# Antibody variants against a Burkholderiaceae DUF1840 domain-containing protein

The target, a DUF1840 domain-containing protein from Burkholderiaceae: MVVTFRSSAAPDIVMLRDLAHYLLGLVGKTLDVRGVILADELPGAITRLEQAIREDTARENAHERSTRMLHTDDPPHPGELAQRAWPLLDMMREACKQGRNVMWVM

The starting antibody Fv, numbered sequentially along each chain: VH: EVQLVQSGAEVKKPGSSVKVSCKASGGTFSYYAISWVRQAPGQGLEWMGGIFPEFDDANYAQKFQGRVTITADESTSTAYMELSSLRSEDTAVYYCARYDLARLLVDSWGQGTLVTVSS VL: NFMLTQPHSVSESPGKTVTISCTRSSGSIDDLYVYWYQQRPGSAPTTVIYRDSYRPSGVPDRFSGSIDSSSNSASLTISGLKTEDEADYYCQSEGDSPLGMVFGGGTKLTVL

The two are predicted to dock like this:
Amino acid sequence: MVVTFRSSAAPDIVMLRDLAHYLLGLVGKTLDVRGVILADELPGAITRLEQAIREDTARENAHERSTRMLHTDDPPHPGELAQRAWPLLDMMREACKQGRNVMWVM
Amino acid sequence: EVQLVQSGAEVKKPGSSVKVSCKASGGTFSYYAISWVRQAPGQGLEWMGGIFPEFDDANYAQKFQGRVTITADESTSTAYMELSSLRSEDTAVYYCARYDLARLLVDSWGQGTLVTVSS
Amino acid sequence: NFMLTQPHSVSESPGKTVTISCTRSSGSIDDLYVYWYQQRPGSAPTTVIYRDSYRPSGVPDRFSGSIDSSSNSASLTISGLKTEDEADYYCQSEGDSPLGMVFGGGTKLTVL
Repeated sequence: MVVTFRSSAAPDIVMLRDLAHYLLGLVGKTLDVRGVILADELPGAITRLEQAIREDTARENAHERSTRMLHTDDPPHPGELAQRAWPLLDMMREACKQGRNVMWVM
Repeated sequence: EVQLVQSGAEVKKPGSSVKVSCKASGGTFSYYAISWVRQAPGQGLEWMGGIFPEFDDANYAQKFQGRVTITADESTSTAYMELSSLRSEDTAVYYCARYDLARLLVDSWGQGTLVTVSS
Repeated sequence: NFMLTQPHSVSESPGKTVTISCTRSSGSIDDLYVYWYQQRPGSAPTTVIYRDSYRPSGVPDRFSGSIDSSSNSASLTISGLKTEDEADYYCQSEGDSPLGMVFGGGTKLTVL
């Protein structure tokens, strides 16, 4: 099942339901069949998503450091949240710049 | 607080068209969606379509696809529903309703517009 | 798509409690929100319950909404019935399109 994010400031974004649910949760929203991040909510939502990306990177770095202490060969996967979140974060930034909403539909 | 005021009752002949207006006062029109719902005499509520005014993006029920056109004019805070090729079974009260997308709440209904289709 | 089925009519005496059911024909009632509207004769509908169980400002707390997953249904419960509660009541859930609405057939509530 897919979720389509829309803003008049950017092209539509389609993502899988599980990723959409996770990203919306990070910005304080519940995945409903439809919803909106209002233009005046976007600065806070962007900050929350950016902070979550920084925390994910810090967790990956801590895991990599812990793995080195255990002498394992398996490197951690870098920046997974950053890559997965990038299309929505970019949409949110552009919508914020233009004073537009971000909405989603399933 | 927000009120939706609809245009007045109309009597139409079969085969003609009707255009009903729905003017919002209060709030910003671009943060809401407008739905159109009709009710034939003695019958229940039936969704016809709706619009996201910010995107000028209308959605229609399959039953009305091709006969209904929903538009919005943000400069006047007014939505419109036009139904063409009218038949006697289109006699109904037509309502607009405002859907607050942030709260997921239908927070206002217009007073209704009676459209009578008779020969 | 799916249908929402309501009883055609219910009646009860003032001061008593009534429950109006809304049964979903296919798919789970838990997948979508349920809304309830009151329509008095000659008037536009008004929202009395949204998102299953929330009341808009101004709706008395004697109106409550609930979901029963086992019977695949929603319910509107009105306690302390008053004569002004006499109206038609509709349940509604989201449809397939982004603004789609699926309405139940409506229930006429008579208060003696």

Every structure and every change in binding described here was computed by a prediction model, and none was measured.

## Heavy-chain E54Y + D57F

The first candidate, heavy-chain E54Y + D57F, ranked far lower than the starting design, which remained the parent. In CDR-H2, Glu54 had hydrogen-bonded to target Ser8 and Asn101, and Asp57 had formed a salt bridge with target Arg6. With aromatic rings replacing both carboxylates, the antibody could not be placed reliably. Losing those polar contacts was a likely cause, though neither substitution could be singled out.

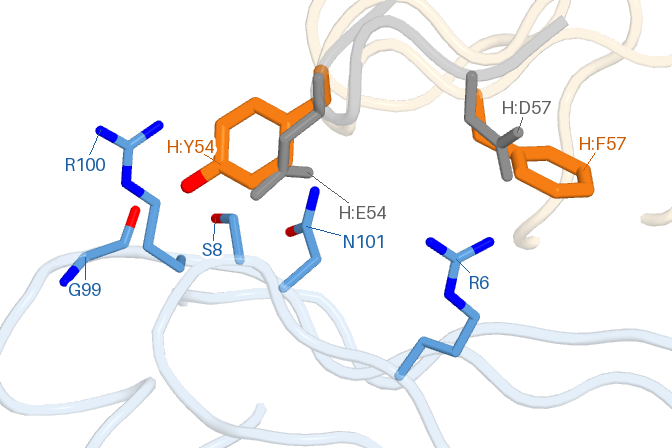
Heavy-chain E54Y + D57F laid onto the parent's pose near target Arg6, Ser8 and Asn101, with old side chains gray, new ones orange and target residues blue. Only one of the repeated predictions is pictured each time, with dashes for its possible hydrogen bonds; the text goes by what most predictions agree on, which may be fewer bonds.

## Heavy-chain F55L

With heavy-chain F55L, computed binding went up, and this candidate became the parent. Phe55 in CDR-H2 had rested against target Arg6, Ser7, Ser8 and Met103, and leucine kept all but Ser8. Nearby, heavy-chain Glu54 and Asp57 gained packing against target Asn101 and Arg6 respectively, although Glu54 lost its hydrogen bond to Ser8. The smaller hydrophobic side chain may have let its neighbours settle closer.

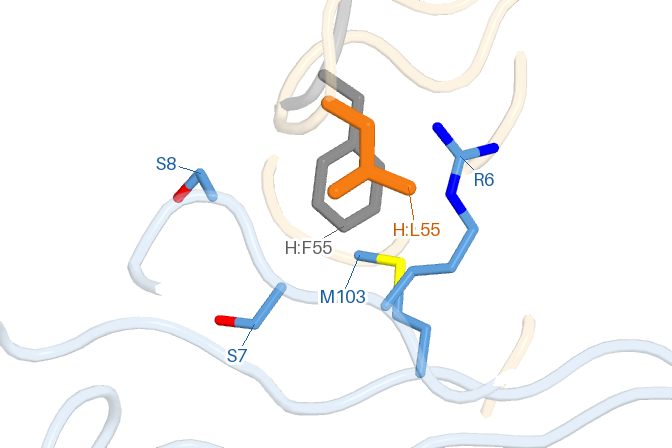
Heavy-chain F55L beside target Arg6, Ser7, Ser8 and Met103.

## Light-chain E94D

Light-chain E94D ranked higher and was carried forward. Glu94 in CDR-L3 had lain against target Val33 and Arg34 without pairing its charge, whereas Asp94 formed a salt bridge with Arg34. Shortening the side chain by one methylene apparently put the carboxylate in a better place to meet the arginine.

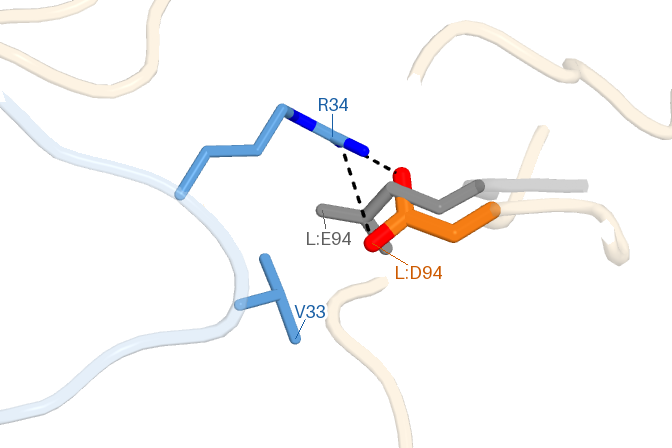
Light-chain E94D with target Val33 and Arg34.

## Heavy-chain L55S

Computed binding went down sharply with heavy-chain L55S. Leu55 had covered target Arg6, Ser7 and Met103, and the serine candidate gave no dependable model of the complex. A small polar side chain probably could not replace leucine's nonpolar surface against the methionine and the arginine's stem. Leucine stayed.

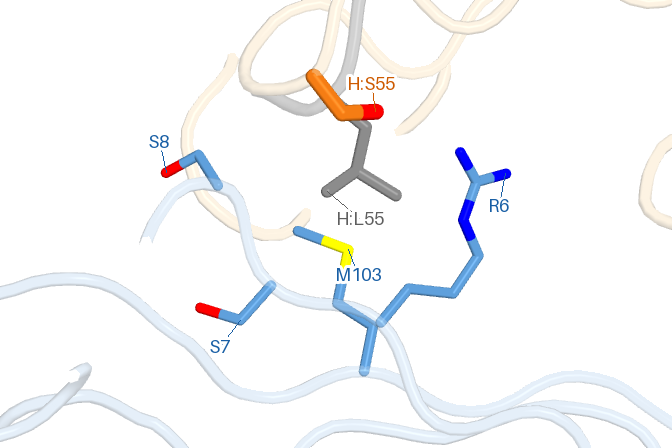
Heavy-chain L55S superimposed on the parent's pose, with target Arg6, Ser7, Ser8 and Met103.

## Heavy-chain D57Y

The candidate carrying heavy-chain D57Y ranked far below the parent and was dropped. Asp57 had both packed against target Arg6 and paired with its charge. The tyrosine candidate's placement was too uncertain to read contacts from, but the fall suggested that a bulky neutral ring was a poor replacement for the acid.

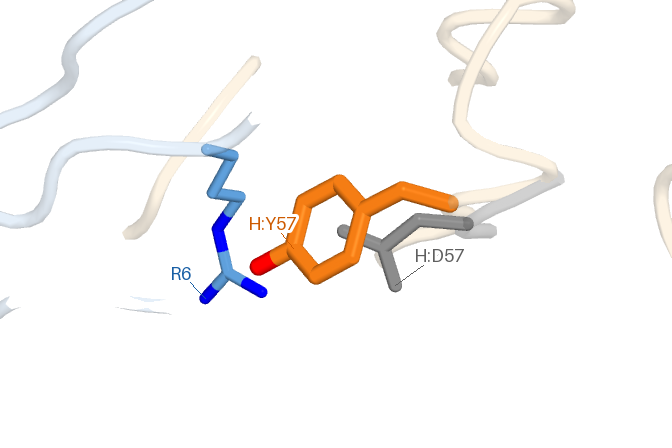
Heavy-chain D57Y next to target Arg6.

## Heavy-chain L104H

Heavy-chain L104H left computed binding essentially unchanged, so the parent was kept. Leu104 in CDR-H3 had leaned on target Asp32 and Arg34. Histidine still touched Asp32 and hydrogen-bonded to it and to the Arg34 backbone. Light-chain Arg51 also gained a salt bridge with target Asp32, and light-chain Asp94 a contact with target Val33. The new bonds may only have repaid the cost of burying polar groups.

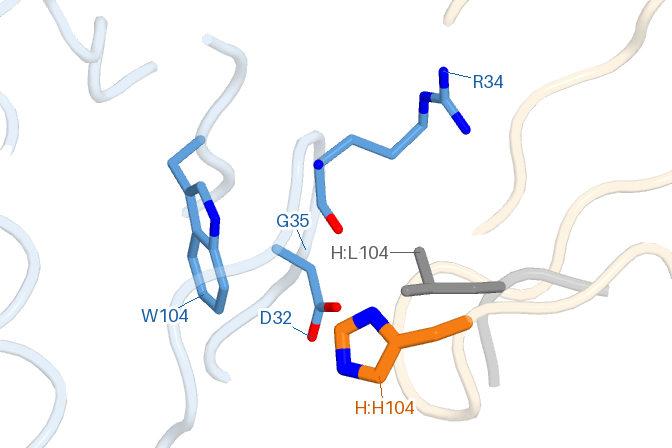
Heavy-chain L104H among target Asp32, Arg34, Gly35 and Trp104.

## Heavy-chain L104E

At the same position, heavy-chain L104E ranked lower and was not retained. Glutamate lost leucine's contact with target Arg34 and brought its negative charge close to target Asp32. Repulsion would explain why this polar residue was penalized when histidine had been tolerated.

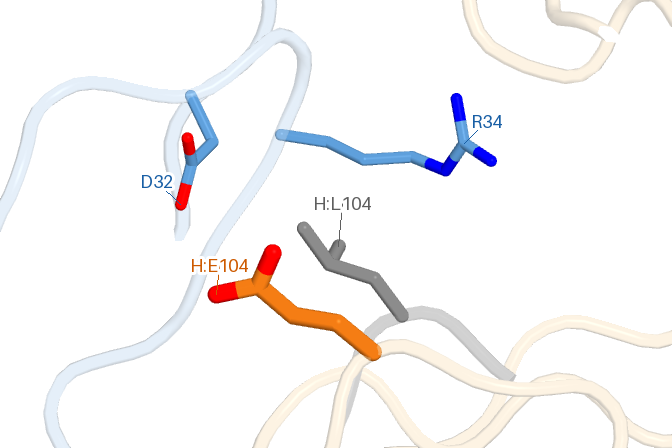
Heavy-chain L104E with target Asp32 and Arg34.

## Heavy-chain E54I + D57E

Combining heavy-chain E54I + D57E sent computed binding far down, and the parent stood. Glu54 had made a salt bridge with target Arg100, hydrogen bonds to the side chain and backbone of Asn101, and a contact with Met103. Heavy-chain Asp57 had paired with target Arg6. No trustworthy arrangement emerged for the candidate. Isoleucine removed a charge while glutamate preserved one, making E54I the likelier culprit, although this pair alone could not establish that.

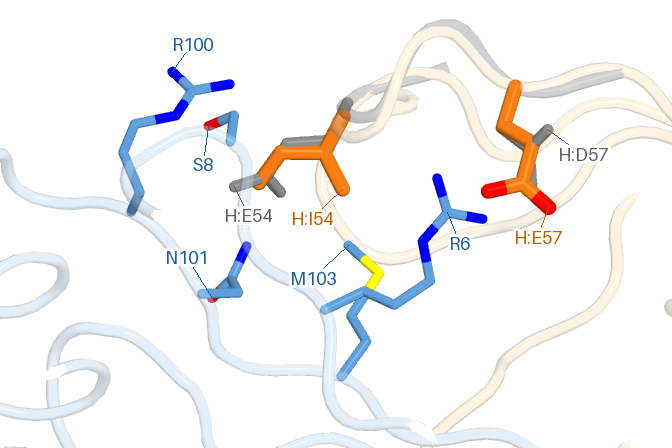
Heavy-chain E54I + D57E laid onto the parent's pose, with target Arg6, Ser8, Arg100, Asn101 and Met103.

## Heavy-chain L55Y

Heavy-chain L55Y ranked far lower and was set aside. Tyrosine reached the same target residues as leucine: Arg6, Ser7 and Met103. Next door, however, heavy-chain Glu54 lost its hydrogen bonds to target Asn101 and its packing against Arg100, while regaining the bond to Ser8. Added packing by heavy-chain Phe52 and light-chain Asp94 did not compensate. As phenylalanine had also ranked below leucine, a ring here may have displaced the neighbouring glutamate.

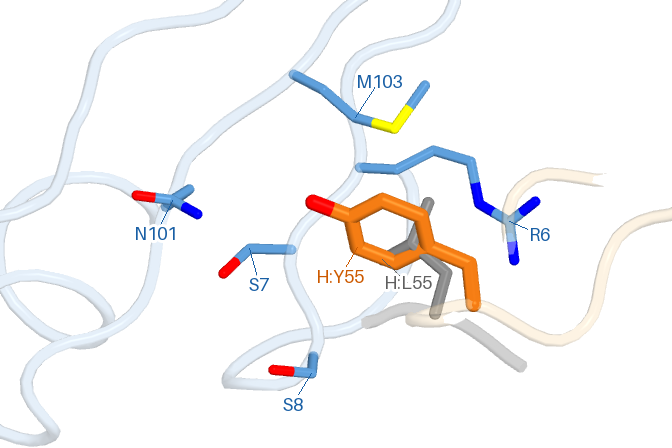
Heavy-chain L55Y near target Arg6, Ser7, Ser8, Asn101 and Met103.

## Heavy-chain S30I + D57Q

For heavy-chain S30I + D57Q, computed binding went down steeply, and neither substitution was kept. Ser30 in CDR-H1 had only grazed target Asn101 and Met103, whereas heavy-chain Asp57 had held the salt bridge to target Arg6. The candidate could not be positioned with confidence. Loss of that charge would fit the D57Y result, but harm from the bulkier Ile30 could not be excluded.

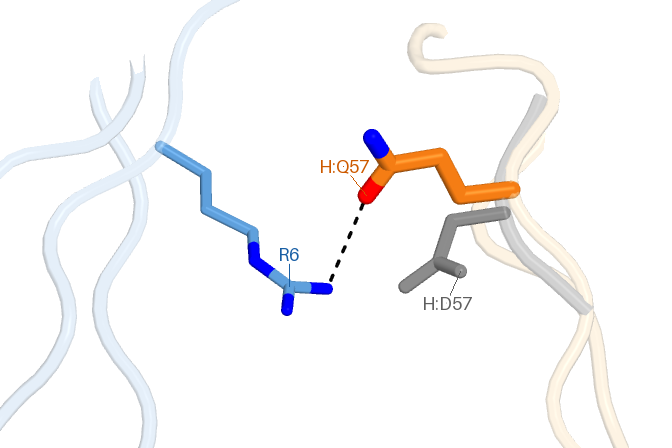
Heavy-chain D57Q beside target Arg6.

## Heavy-chain Y31N

Heavy-chain Y31N ranked higher and became the new parent. Tyr31 in CDR-H1 had contacted target Leu38, and asparagine preserved that contact while adding a hydrogen bond to target Asn101. The backbone of heavy-chain Ser30 now also bonded to Asn101, and heavy-chain Glu54 to the side chain and backbone of target Ser8. The compact amide seemed to allow a fuller polar network across both loops.

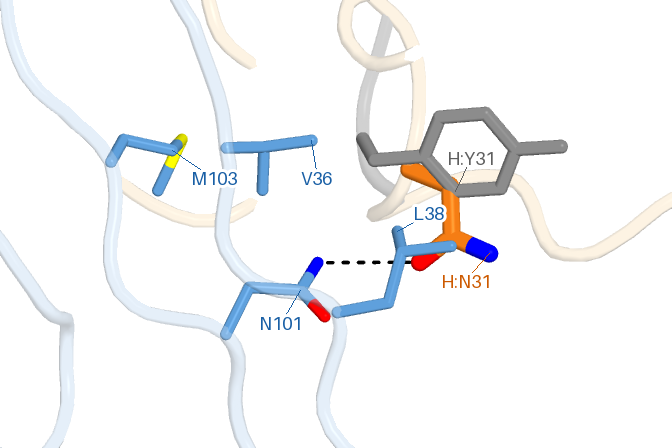
Heavy-chain Y31N with target Val36, Leu38, Asn101 and Met103.

## Heavy-chain L101N + light-chain L99F

Heavy-chain L101N + light-chain L99F ranked far below the parent and went no further. Leu101 in CDR-H3 had sat against the target's strand residues Arg34, Val36 and Met103, which asparagine merely brushed. In CDR-L3, Phe99 made fuller contact with target Arg34 than leucine had. Other contacts shifted too, with heavy-chain Asn31 losing its hydrogen bond to target Asn101. Lost hydrophobic packing at heavy-chain position 101 was a plausible cause, but the substitutions were not tested separately.

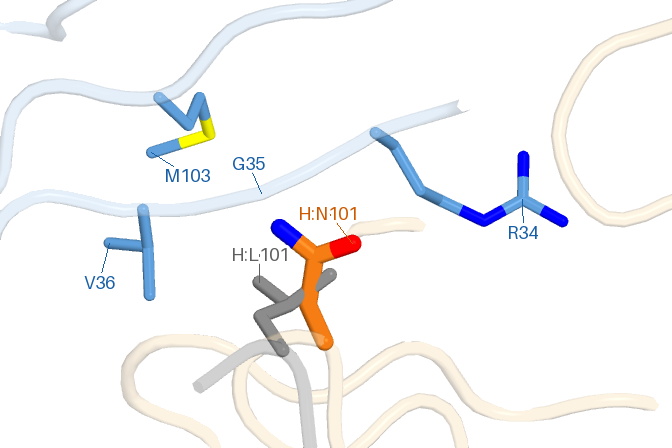
Heavy-chain L101N facing target Arg34, Gly35, Val36 and Met103.

## Heavy-chain E54H + Y99E

Computed binding went far down with heavy-chain E54H + Y99E, leaving the parent in place. Glu54 had bonded to target Ser8, Arg100 and Asn101, and histidine scarcely reached them. Heavy-chain Asn31 also lost its bond to target Asn101. In CDR-H3, Glu99 replaced tyrosine's hydrogen bond to target Arg34 with a salt bridge. That exchange looked chemically reasonable, so the dismantled network around position 54 was the more probable explanation.

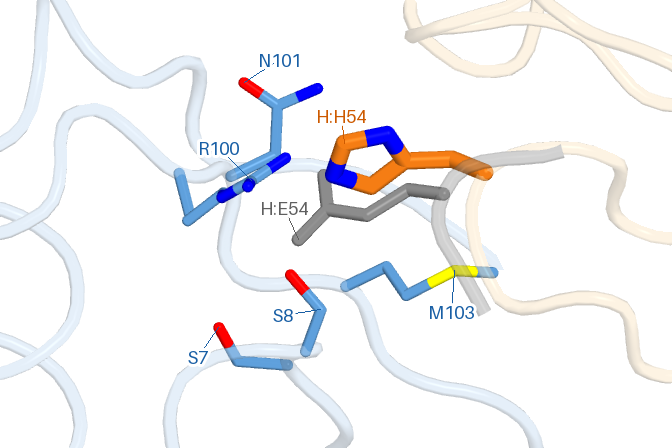
Heavy-chain E54H near target Ser8, Arg100 and Asn101.

## Heavy-chain D57E

On its own, heavy-chain D57E ranked level with the parent, which kept its aspartate. Glutamate preserved the salt bridge to target Arg6 without the accompanying packing, suggesting that charge mattered more here than length. It also pointed to E54I as the trouble in the earlier pair, although the parent had since changed.

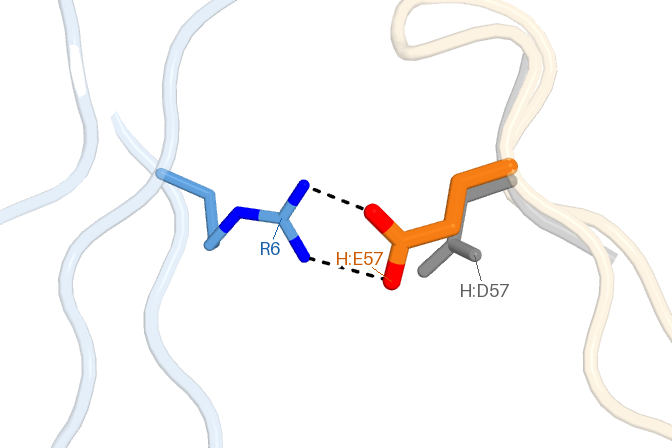
Heavy-chain D57E with target Arg6.

## Heavy-chain Y99E + light-chain Y33R

With heavy-chain Y99E + light-chain Y33R, computed binding went up, and both substitutions were adopted. Each traded a tyrosine's hydrogen bond for a salt bridge: heavy-chain Glu99 paired with target Arg34, and Arg33 in CDR-L1 with target Asp32. Light-chain Pro98 lost its backbone hydrogen bond to target Arg34. Matching both charges presumably outweighed that loss, though the share of each substitution was unknown.

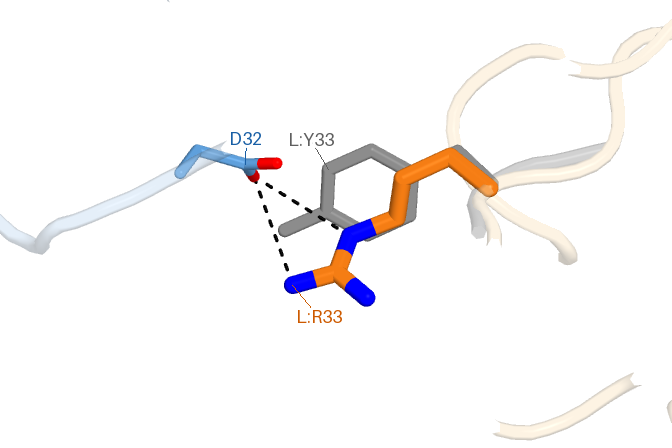
Light-chain Y33R beside target Asp32.

## Heavy-chain Y31N + F55L + Y99E with light-chain Y33R + E94D

The last candidate, carrying these five substitutions, was the best of the series. It ranked far higher than the starting design, and its interface was predicted with confidence.

Its sequence: VH: EVQLVQSGAEVKKPGSSVKVSCKASGGTFSNYAISWVRQAPGQGLEWMGGIFPELDDANYAQKFQGRVTITADESTSTAYMELSSLRSEDTAVYYCAREDLARLLVDSWGQGTLVTVSS VL: NFMLTQPHSVSESPGKTVTISCTRSSGSIDDLRVYWYQQRPGSAPTTVIYRDSYRPSGVPDRFSGSIDSSSNSASLTISGLKTEDEADYYCQSDGDSPLGMVFGGGTKLTVL

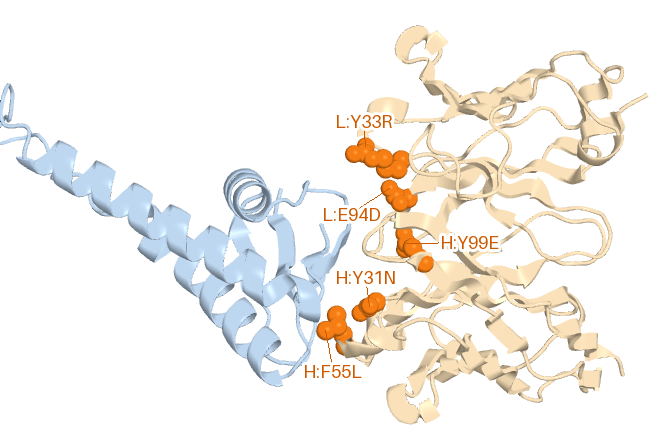
The whole final complex, with the target pale blue, the antibody pale orange and the side chains that differ from the start as orange spheres.

## What the predictions favored

Around the target's Arg6, Ser8, Arg100 and Asn101, the predictions favored a CDR-H2 with two acids flanking a medium-sized aliphatic residue. Heavy-chain Glu54 made the central polar contacts, and every candidate replacing it ranked far lower, though it was never changed alone. Heavy-chain position 57 accepted either acid opposite target Arg6, while position 55 preferred leucine to serine or either aromatic residue tried. In CDR-H1, asparagine at position 31 ranked above tyrosine and extended the hydrogen bonding to target Asn101.

Around the target's Asp32 and Arg34, they favored complementary charges: light-chain Asp94 toward Arg34 and, as a pair, heavy-chain Glu99 toward Arg34 and light-chain Arg33 toward Asp32. Heavy-chain Leu101 appeared worth keeping as hydrophobic cover for target Val36 and Met103, and heavy-chain position 104 took leucine or histidine about equally.

For predicted binding, the heavy-chain changes to avoid were removing the acids at 54 or 57, putting a ring or a small polar residue at 55, placing an acid at 104 beside target Asp32, and probably making 101 polar. Extra hydrogen bonds alone did not guarantee a higher rank.